# Antibody variants against Solanum small ubiquitin-related modifier

Target sequence: MSENRSPVDETTTIEIHVQSQDGSIIIFNVSPDTIIKKIFMIYCKKKQMDYKTVRFLFDGKRASPTKTIDEIGLKNGDQIVVVLHQDGGGFTN

Starting Fv, with heavy (HC) and light (LC) chains each numbered sequentially: VH: QVQLVQSGAEVKKPGASVKVSCKASGYTFTGSTMNWVRQAPGQGLEWMGEIYVGWDVTYYDEKFQGRVTMTRDTSISTAYMELSRLRSDDTAVYYCARSNQESNVPSEYWGQGTTVTVSS VL: DIQMTQSPSFLSASVGDRVTITCRASQSVDNLLAWYQQKPEKAPKRLIYKASSLESGVPSRFSGSGSGTEFTLTISSLQPEDFATYYCQQSGSYPYTFGQGTKLEIK

Co-folded model of the target and the binder:
Amino acid sequence: MSENRSPVDETTTIEIHVQSQDGSIIIFNVSPDTIIKKIFMIYCKKKQMDYKTVRFLFDGKRASPTKTIDEIGLKNGDQIVVVLHQDGGGFTN
Amino acid sequence: QVQLVQSGAEVKKPGASVKVSCKASGYTFTGSTMNWVRQAPGQGLEWMGEIYVGWDVTYYDEKFQGRVTMTRDTSISTAYMELSRLRSDDTAVYYCARSNQESNVPSEYWGQGTTVTVSS
Amino acid sequence: DIQMTQSPSFLSASVGDRVTITCRASQSVDNLLAWYQQKPEKAPKRLIYKASSLESGVPSRFSGSGSGTEFTLTISSLQPEDFATYYCQQSGSYPYTFGQGTKLEIK
């Protein structure tokens, strides 16, 4: 059991692509047991966005922030889309 | 109190890899980010990426995506940066620099630097 | 990528002079701008963070100002130990780009 500890090195990390509505992409390298909200919070910090004003979608559905990468079913190279505002319009003028 | 002690100088041939270590002390390692910055001879500072130590989440500058790997071993409070497929223009001093993971303010404390020379 | 452009690239000044170095971002970084001092063969040392906050232990002759796209580092009365290269760095957006540096030399 202990010899099969989930490694958090380069052999077990996957790329998660987070795309904003302007088409820009940030690629995070994460372990499968990472809670996805941590990625969302880092993304918002780096984009100078308020977490409460955006939504993160995987496969067209809101990704539950309390789940791990594995629990959501994310695989290497999968994309999460960031939309402003709950109806996909975000901060419409 | 905060100390970042890096591994010693390296001489490499083109096509090889280098792995630089950065041992941290004097703070909570898992509550930090580690940034990696390089400086070619006579040139300015170039940010390479960062790792959120406690969460093992990394971001790499696009220039290095696919060639750089940033890792850590929390049991010995050590961060690592590995750069593969080295070219002569990778010759530089490589620095680790620590930030608080809850801050948008980078590079608060710096290691002493590790010189990597890539030559045929 | 946000480009950071420093002015001037070289500055020659005398002890006691007031020195100003500017840094311009290609897009807004709010106040997420840091200033570093680097002496030859040494690691950079952070002087200023969040555009205007003075790092602990840094002399009060150093000050920072600005927000958005325009930032200034000021040394109010230059001392012999201030001859170094100065860099700005933005942390408003990945990648965290540096300015090209300003070398401050003795006149």
């Amino acid at each position: 059991m202990s010899e099969n500890r989930s490694p958090v090195d380069e052999t077990t990390t996957i790329e998660i692509h987070v795309q904003s509505q302007d088409g820009s992409i940030i690629i995070f390298n994460v372990s499968p047991d990472t809670i996805i909200k941590k990625i969302f919070m880092i993304y918002c910090k780096k984009k100078q966005m308020d977490y409460k004003t955006v939504r993160f979608l995987f496969d067209g559905k809101r990704a539950s922030p309390t789940k791990t990468i594995d629990e959501i079913g994310l695989k290497n190279g999968d994309q999460i889309v960031v939309v402003l505002h709950q109806d996909g319009g975000g901060f419409t003028n | 109190q905060v100390q970042l002690v890096q591994s010693g100088a390296e001489v490499k041939k083109p096509g090889a890899s280098v792995k630089v270590s950065c041992k941290a002390s004097g703070y909570t390692f898992t509550g930090s980010t580690m940034n990696w910055v390089r400086q070619a001879p006579g040139q300015g500072l170039e940010w390479m990426g960062e790792i959120y130590v406690g969460w093992d989440v990394t971001y790499y500058d696009e220039k290095f995506q696919g060639r750089v790997t940033m890792t850590r071993d929390t049991s010995i409070s050590t961060a690592y940066m590995e750069l593969s497929r080295l070219r002569s223009d990778d010759t530089a001093v490589y620095y680790c620099a620590r930030s608080n993971q809850e801050s948008n303010v980078p590079s608060e404390y710096w290691g002493q630097g590790t010189t990597v020379t890539v030559s045929s | 990528d946000i480009q950071m452009t420093q002015s001037p690239s070289f500055l020659s000044a005398s002890v006691g002079d007031r020195v100003t170095i500017t840094c311009r971002a290609s897009q807004s970084v709010d106040n997420l701008l840091a200033w570093y001092q680097q002496k030859p063969e040494k690691a950079p040392k952070r002087l200023i963070y969040k555009a205007s906050s003075l790092e602990s232990g840094v002399p009060s002759r150093f000050s920072g100002s600005g927000s958005g796209t325009e930032f200034t580092l000021t040394i109010s009365s230059l001392q012999p130990e201030d001859f170094a290269t100065y860099y700005c760095q933005q942390s408003g957006s990945y990648p965290y780009t540096f300015g090209q540096g300003t070398k401050l030399e003795i006149k």

All structures and binding effects here come from computation rather than experiment.

## Step 1: HC V57L

HC V57, in CDR-H2, nestles against target F28, V30, I39 and I42. Would leucine help or hurt the interaction?

It is predicted to hurt, so the starting sequence remains the working design. No reliable pose emerges, but leucine branches farther from the backbone and may fit this hydrophobic patch poorly.

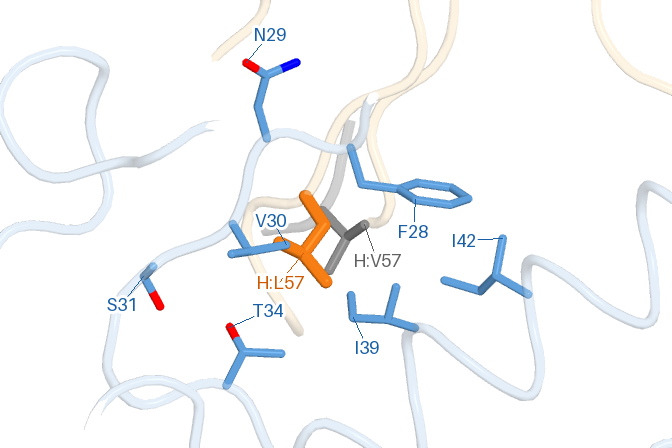
HC V57L overlaid on the earlier pose near target F28, V30 and I42, with the old side chain gray, the new orange and target residues blue. These views use one predicted model apiece and draw its polar contacts as dashes; the description keeps to bonds found in a majority of the models.

## Step 2: LC Y94F

LC Y94, in CDR-L3, rests against target I26, F28 and K46. Would switching to phenylalanine improve the working design?

No, the prediction is a setback, and tyrosine stays. The variant's placement is uncertain, though the result suggests the hydroxyl matters.

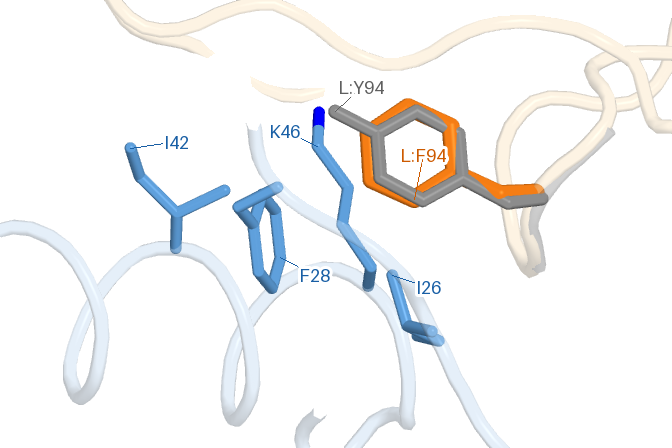
LC Y94F overlaid on the earlier pose near target I26, F28 and K46.

## Step 3: HC Y52W and HC E102L

HC Y52, in CDR-H2, lies against target I42 and K46, hydrogen-bonding to the latter. HC E102, in CDR-H3, grazes target K45. Does replacing them with tryptophan and leucine weaken the interaction?

No, predicted binding is essentially unaffected, and neither mutation is kept. Without a dependable pose or separate variants, their individual effects are unknown.

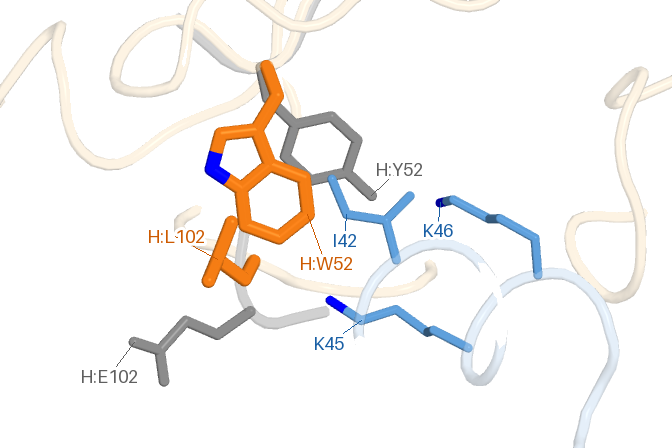
HC Y52W and HC E102L overlaid on the earlier pose near target I42, K45 and K46.

## Step 4: HC T58S

HC T58, in CDR-H2, hydrogen-bonds to target N29 both backbone to backbone and through its side chain. Can you tell whether serine improves affinity?

Yes, predicted affinity improves greatly, and HC T58S joins the working design. The backbone pairing survives, while the side-chain bond disappears, as does LC Y96's packing against target K46. These losses do not explain the gain; perhaps shedding threonine's methyl lets the backbones pair more comfortably.

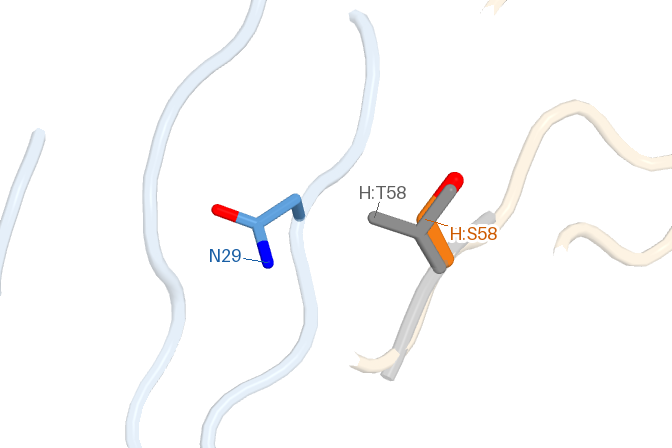
HC T58S beside target N29.

## Step 5: HC V57L alongside HC S58

HC V57 now contacts target F28, V30 and I42. With serine next door, is leucine harmful or helpful to the complex?

Very harmful, the prediction says, so valine stays. Again no pose is trustworthy, but the repeated loss points to leucine's shape.

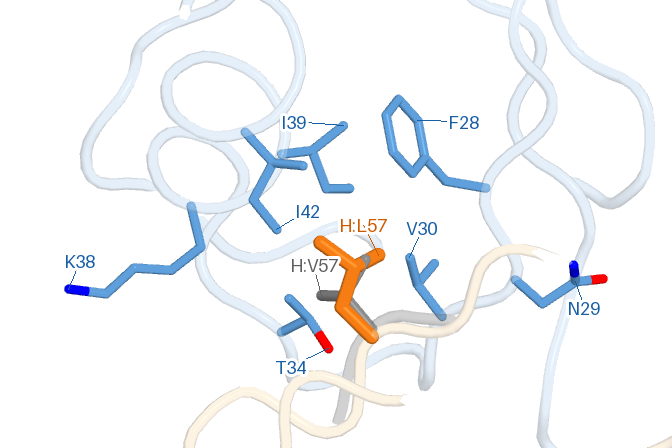
HC V57L overlaid on the earlier pose near target F28, V30, K38 and I42.

## Step 6: HC N104Q

HC N104, in CDR-H3, brushes target K45 and K46. Does the glutamine variant retain, exceed or fall short of the working design's binding?

It retains the predicted binding and is not adopted. The longer amide only skims target K45, and a new hydrogen bond between LC D30 and target Q48 brings no evident benefit.

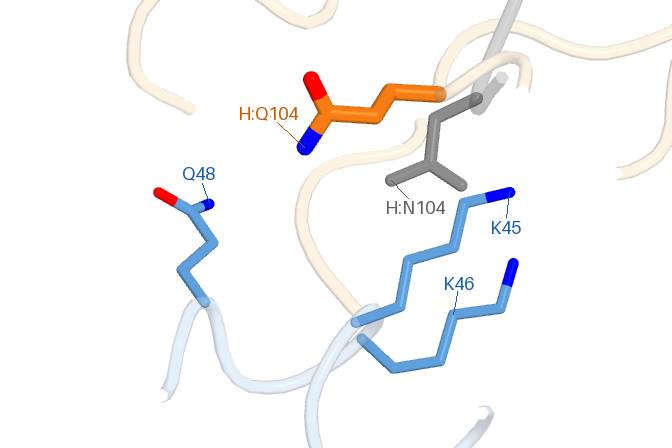
HC N104Q near target K45, K46 and Q48.

## Step 7: HC N104G

Would removing HC N104's side chain, with its light touch on target K45 and K46, help or hurt?

It hurts modelled binding, so asparagine stays. Glycine makes no lasting contact, the pose shifts, and HC Q65 loses its hydrogen bond to target N29. Since glutamine is tolerated, a side chain here may steady the loop.

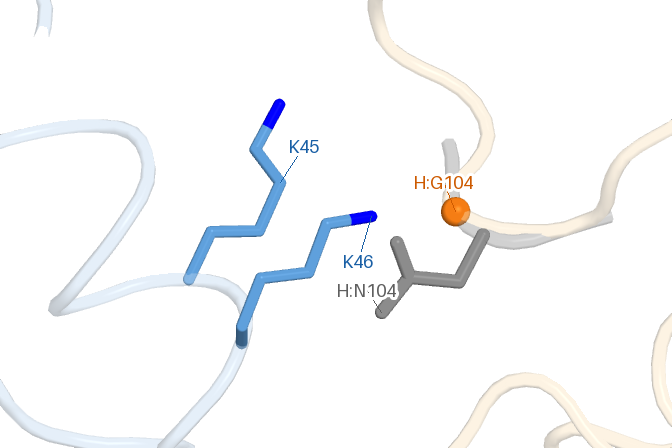
HC N104G near target K45 and K46.

## Step 8: LC D30T

LC D30, in CDR-L1, just reaches target Q48. Would swapping in threonine improve our binder?

Yes, an improvement is predicted, and the mutation is carried forward. Threonine has no persistent target contact, so contacts leave the gain unexplained. Removing a charge at the interface's edge may contribute.

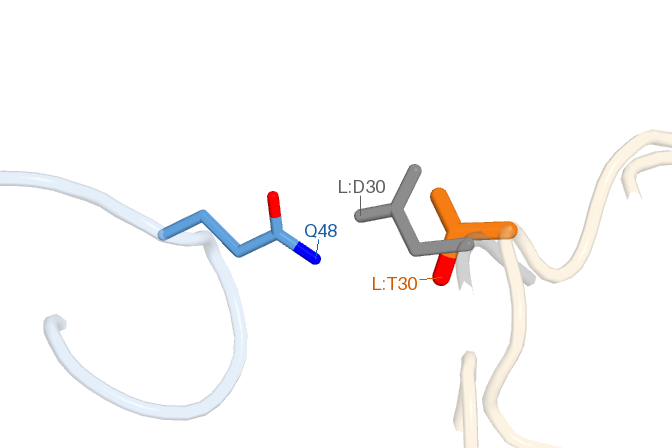
LC D30T near target Q48.

## Step 9: HC V57I and HC S107L

HC V57 sits against target F28, V30 and I42, while HC S107, in CDR-H3, has no stable target contact. Does changing them to isoleucine and leucine, respectively, weaken the interaction?

No, the modelled interaction tightens, and both mutations are kept. HC I57 holds valine's contacts and adds target T34 and K38, while HC L107 remains unengaged. HC S58 gains a backbone hydrogen bond to target N29, and HC Y52 loses its bond to target K46. Isoleucine plausibly fills the patch better while preserving valine's branching, but neither mutation can be credited alone.

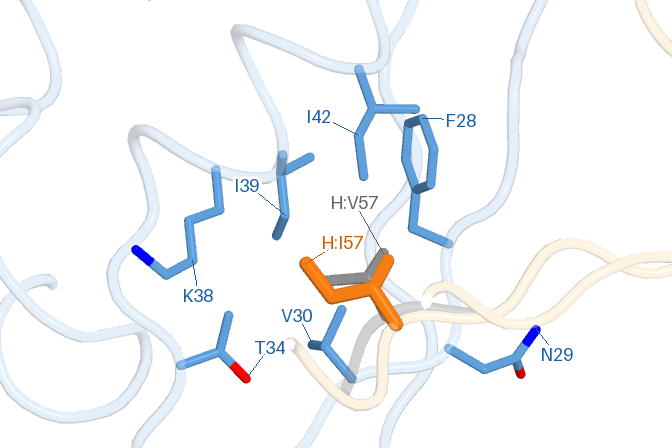
HC V57I among target F28, V30, T34, K38 and I42.

## Step 10: LC Y94Q

LC Y94 now leans on target I26 and K46. Can you tell whether glutamine improves affinity?

No, predicted affinity drops sharply, and tyrosine stays. Glutamine hydrogen-bonds to target K46 and HC Y59 gains contact with that lysine, but the ring's packing and LC Y96's bond to it vanish. Together with LC Y94F, this suggests both ring and hydroxyl matter.

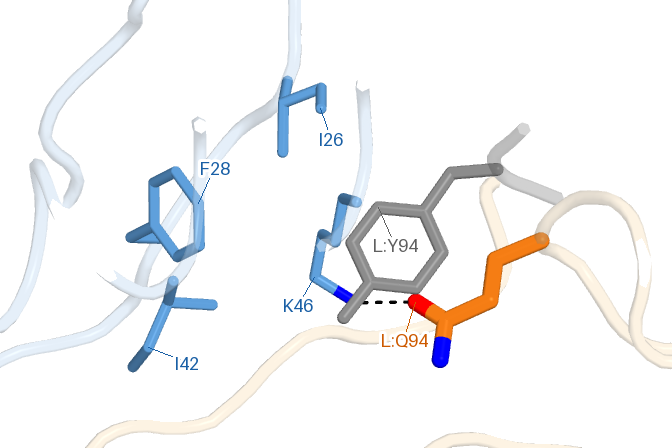
LC Y94Q near target I26, F28 and K46.

## Step 11: HC S103D

HC S103, in CDR-H3, makes a backbone hydrogen bond to target K45. Is aspartate harmful or helpful?

Neither: it is computed to be roughly neutral and is left out. Aspartate scarcely meets target K45, and HC S58 loses a backbone bond to target N29. Charge attraction might offset these losses.

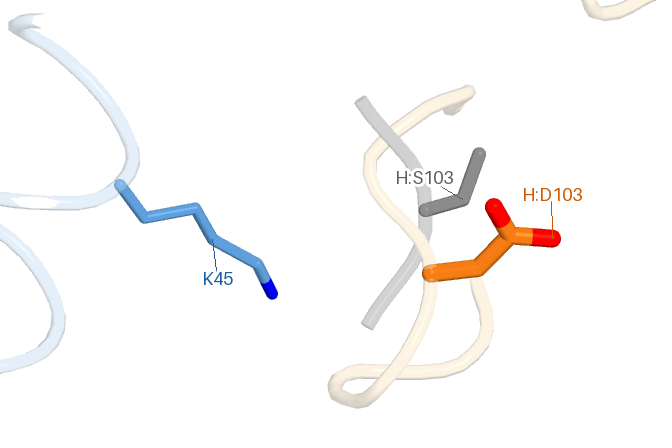
HC S103D beside target K45.

## Step 12: HC E50Y

HC E50, in CDR-H2, forms a salt bridge with target K46. Does the tyrosine variant retain, exceed or fall short of the working design's binding?

It falls far short in the prediction, so glutamate stays. The pose is unresolved, but a bulky neutral ring probably leaves the lysine without its countercharge.

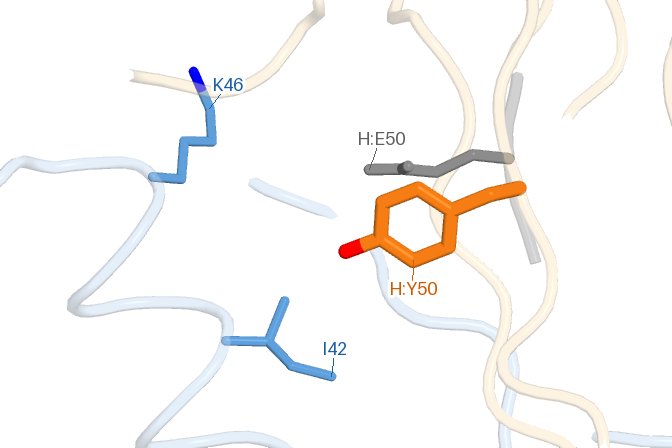
HC E50Y overlaid on the earlier pose near target I42 and K46.

## Step 13: LC Y96W

LC Y96, in CDR-L3, presses against target K46 and hydrogen-bonds to it. Would tryptophan help or hurt?

It hurts predicted binding badly and is discarded. Tryptophan only grazes target K46, and HC S103 loses its backbone bond to target K45. The larger ring, lacking a hydroxyl, seems ill suited to holding the lysine.

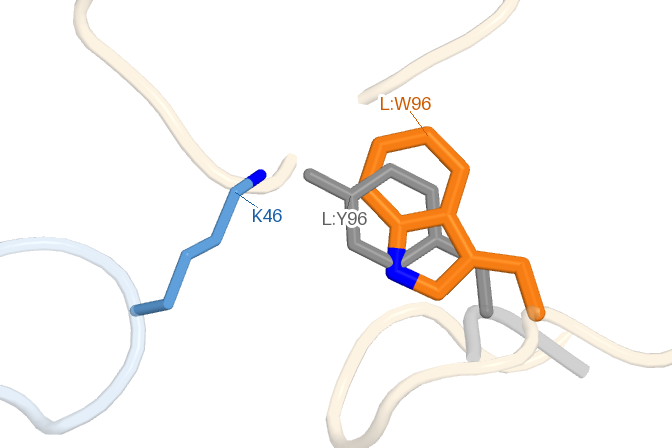
LC Y96W beside target K46.

## Step 14: HC E102D

HC E102 now hydrogen-bonds to target K45 through its backbone. Would trading it for aspartate improve the working design?

No, the predicted change is lateral, and glutamate stays. The bond persists, presumably because it does not depend on side-chain length.

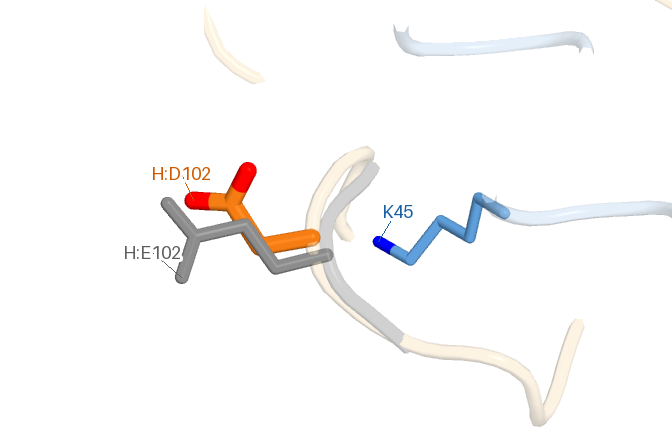
HC E102D beside target K45.

## Step 15: HC N100S

HC N100, in CDR-H3, makes no consistent target contact. Does serine weaken the interaction?

No, the computed interaction is essentially unchanged, and asparagine stays. Serine does not engage the target either, which likely explains the indifference.

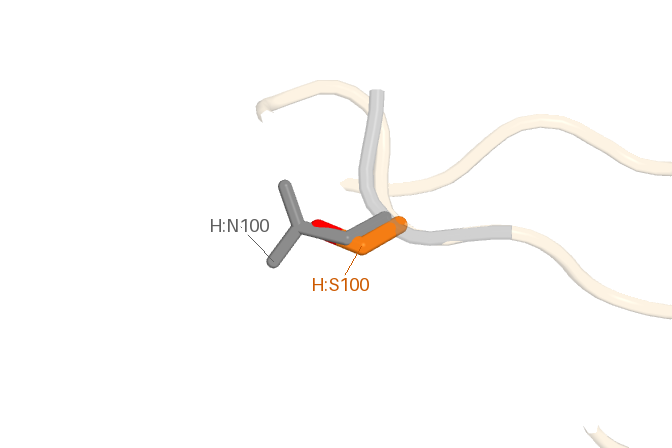
HC N100S, with no target residue close enough to draw.

## Step 16: LC Y96R

LC Y96 offers target K46 both packing and a hydrogen bond. Is arginine harmful or helpful here?

It is predicted to be very harmful, so tyrosine stays. Arginine places a positive charge near target K46, and the two probably repel.

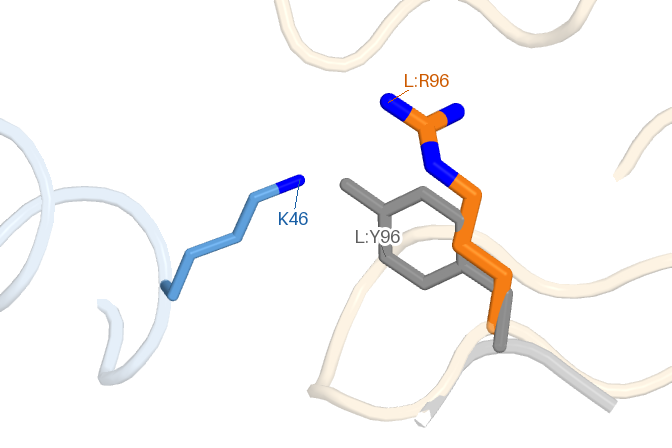
LC Y96R beside target K46.

## The resulting design

The best design carries HC V57I, HC T58S, HC S107L and LC D30T, and its predicted binding is far better than the start's, with a confidently modelled interface.

Final sequence: VH: QVQLVQSGAEVKKPGASVKVSCKASGYTFTGSTMNWVRQAPGQGLEWMGEIYVGWDISYYDEKFQGRVTMTRDTSISTAYMELSRLRSDDTAVYYCARSNQESNVPLEYWGQGTTVTVSS VL: DIQMTQSPSFLSASVGDRVTITCRASQSVTNLLAWYQQKPEKAPKRLIYKASSLESGVPSRFSGSGSGTEFTLTISSLQPEDFATYYCQQSGSYPYTFGQGTKLEIK

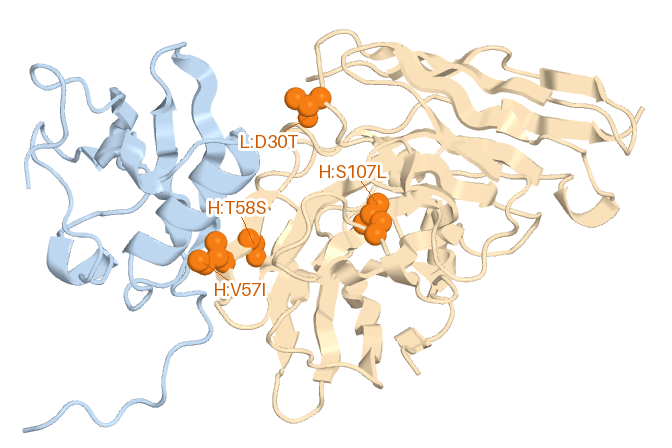
The final complex, with the target pale blue, the binder pale orange and side chains that differ from the start as orange spheres.

## What this target wants

The predictions favor surrounding target K46 with an acid at HC 50 and tyrosines at LC 94 and LC 96, supplying countercharge, packing and a hydrogen bond. On the hydrophobic patch around target F28, V30 and I42, they favor a beta-branched residue at HC 57, with isoleucine best in the company of HC L107. Aromatic HC Y52, W55 and Y59 provide further packing.

Serine is preferred over threonine at HC 58, where the backbone pairs with target N29, and threonine over aspartate at LC 30. HC 101 to 103 hold target K45 through backbone bonds, and the substitutions tried at HC 102 and 103 make little difference.

The predictions argue against leucine at HC 57, glycine at HC 104 and, around target K46, losing the salt bridge, replacing either LC tyrosine or adding a positive charge.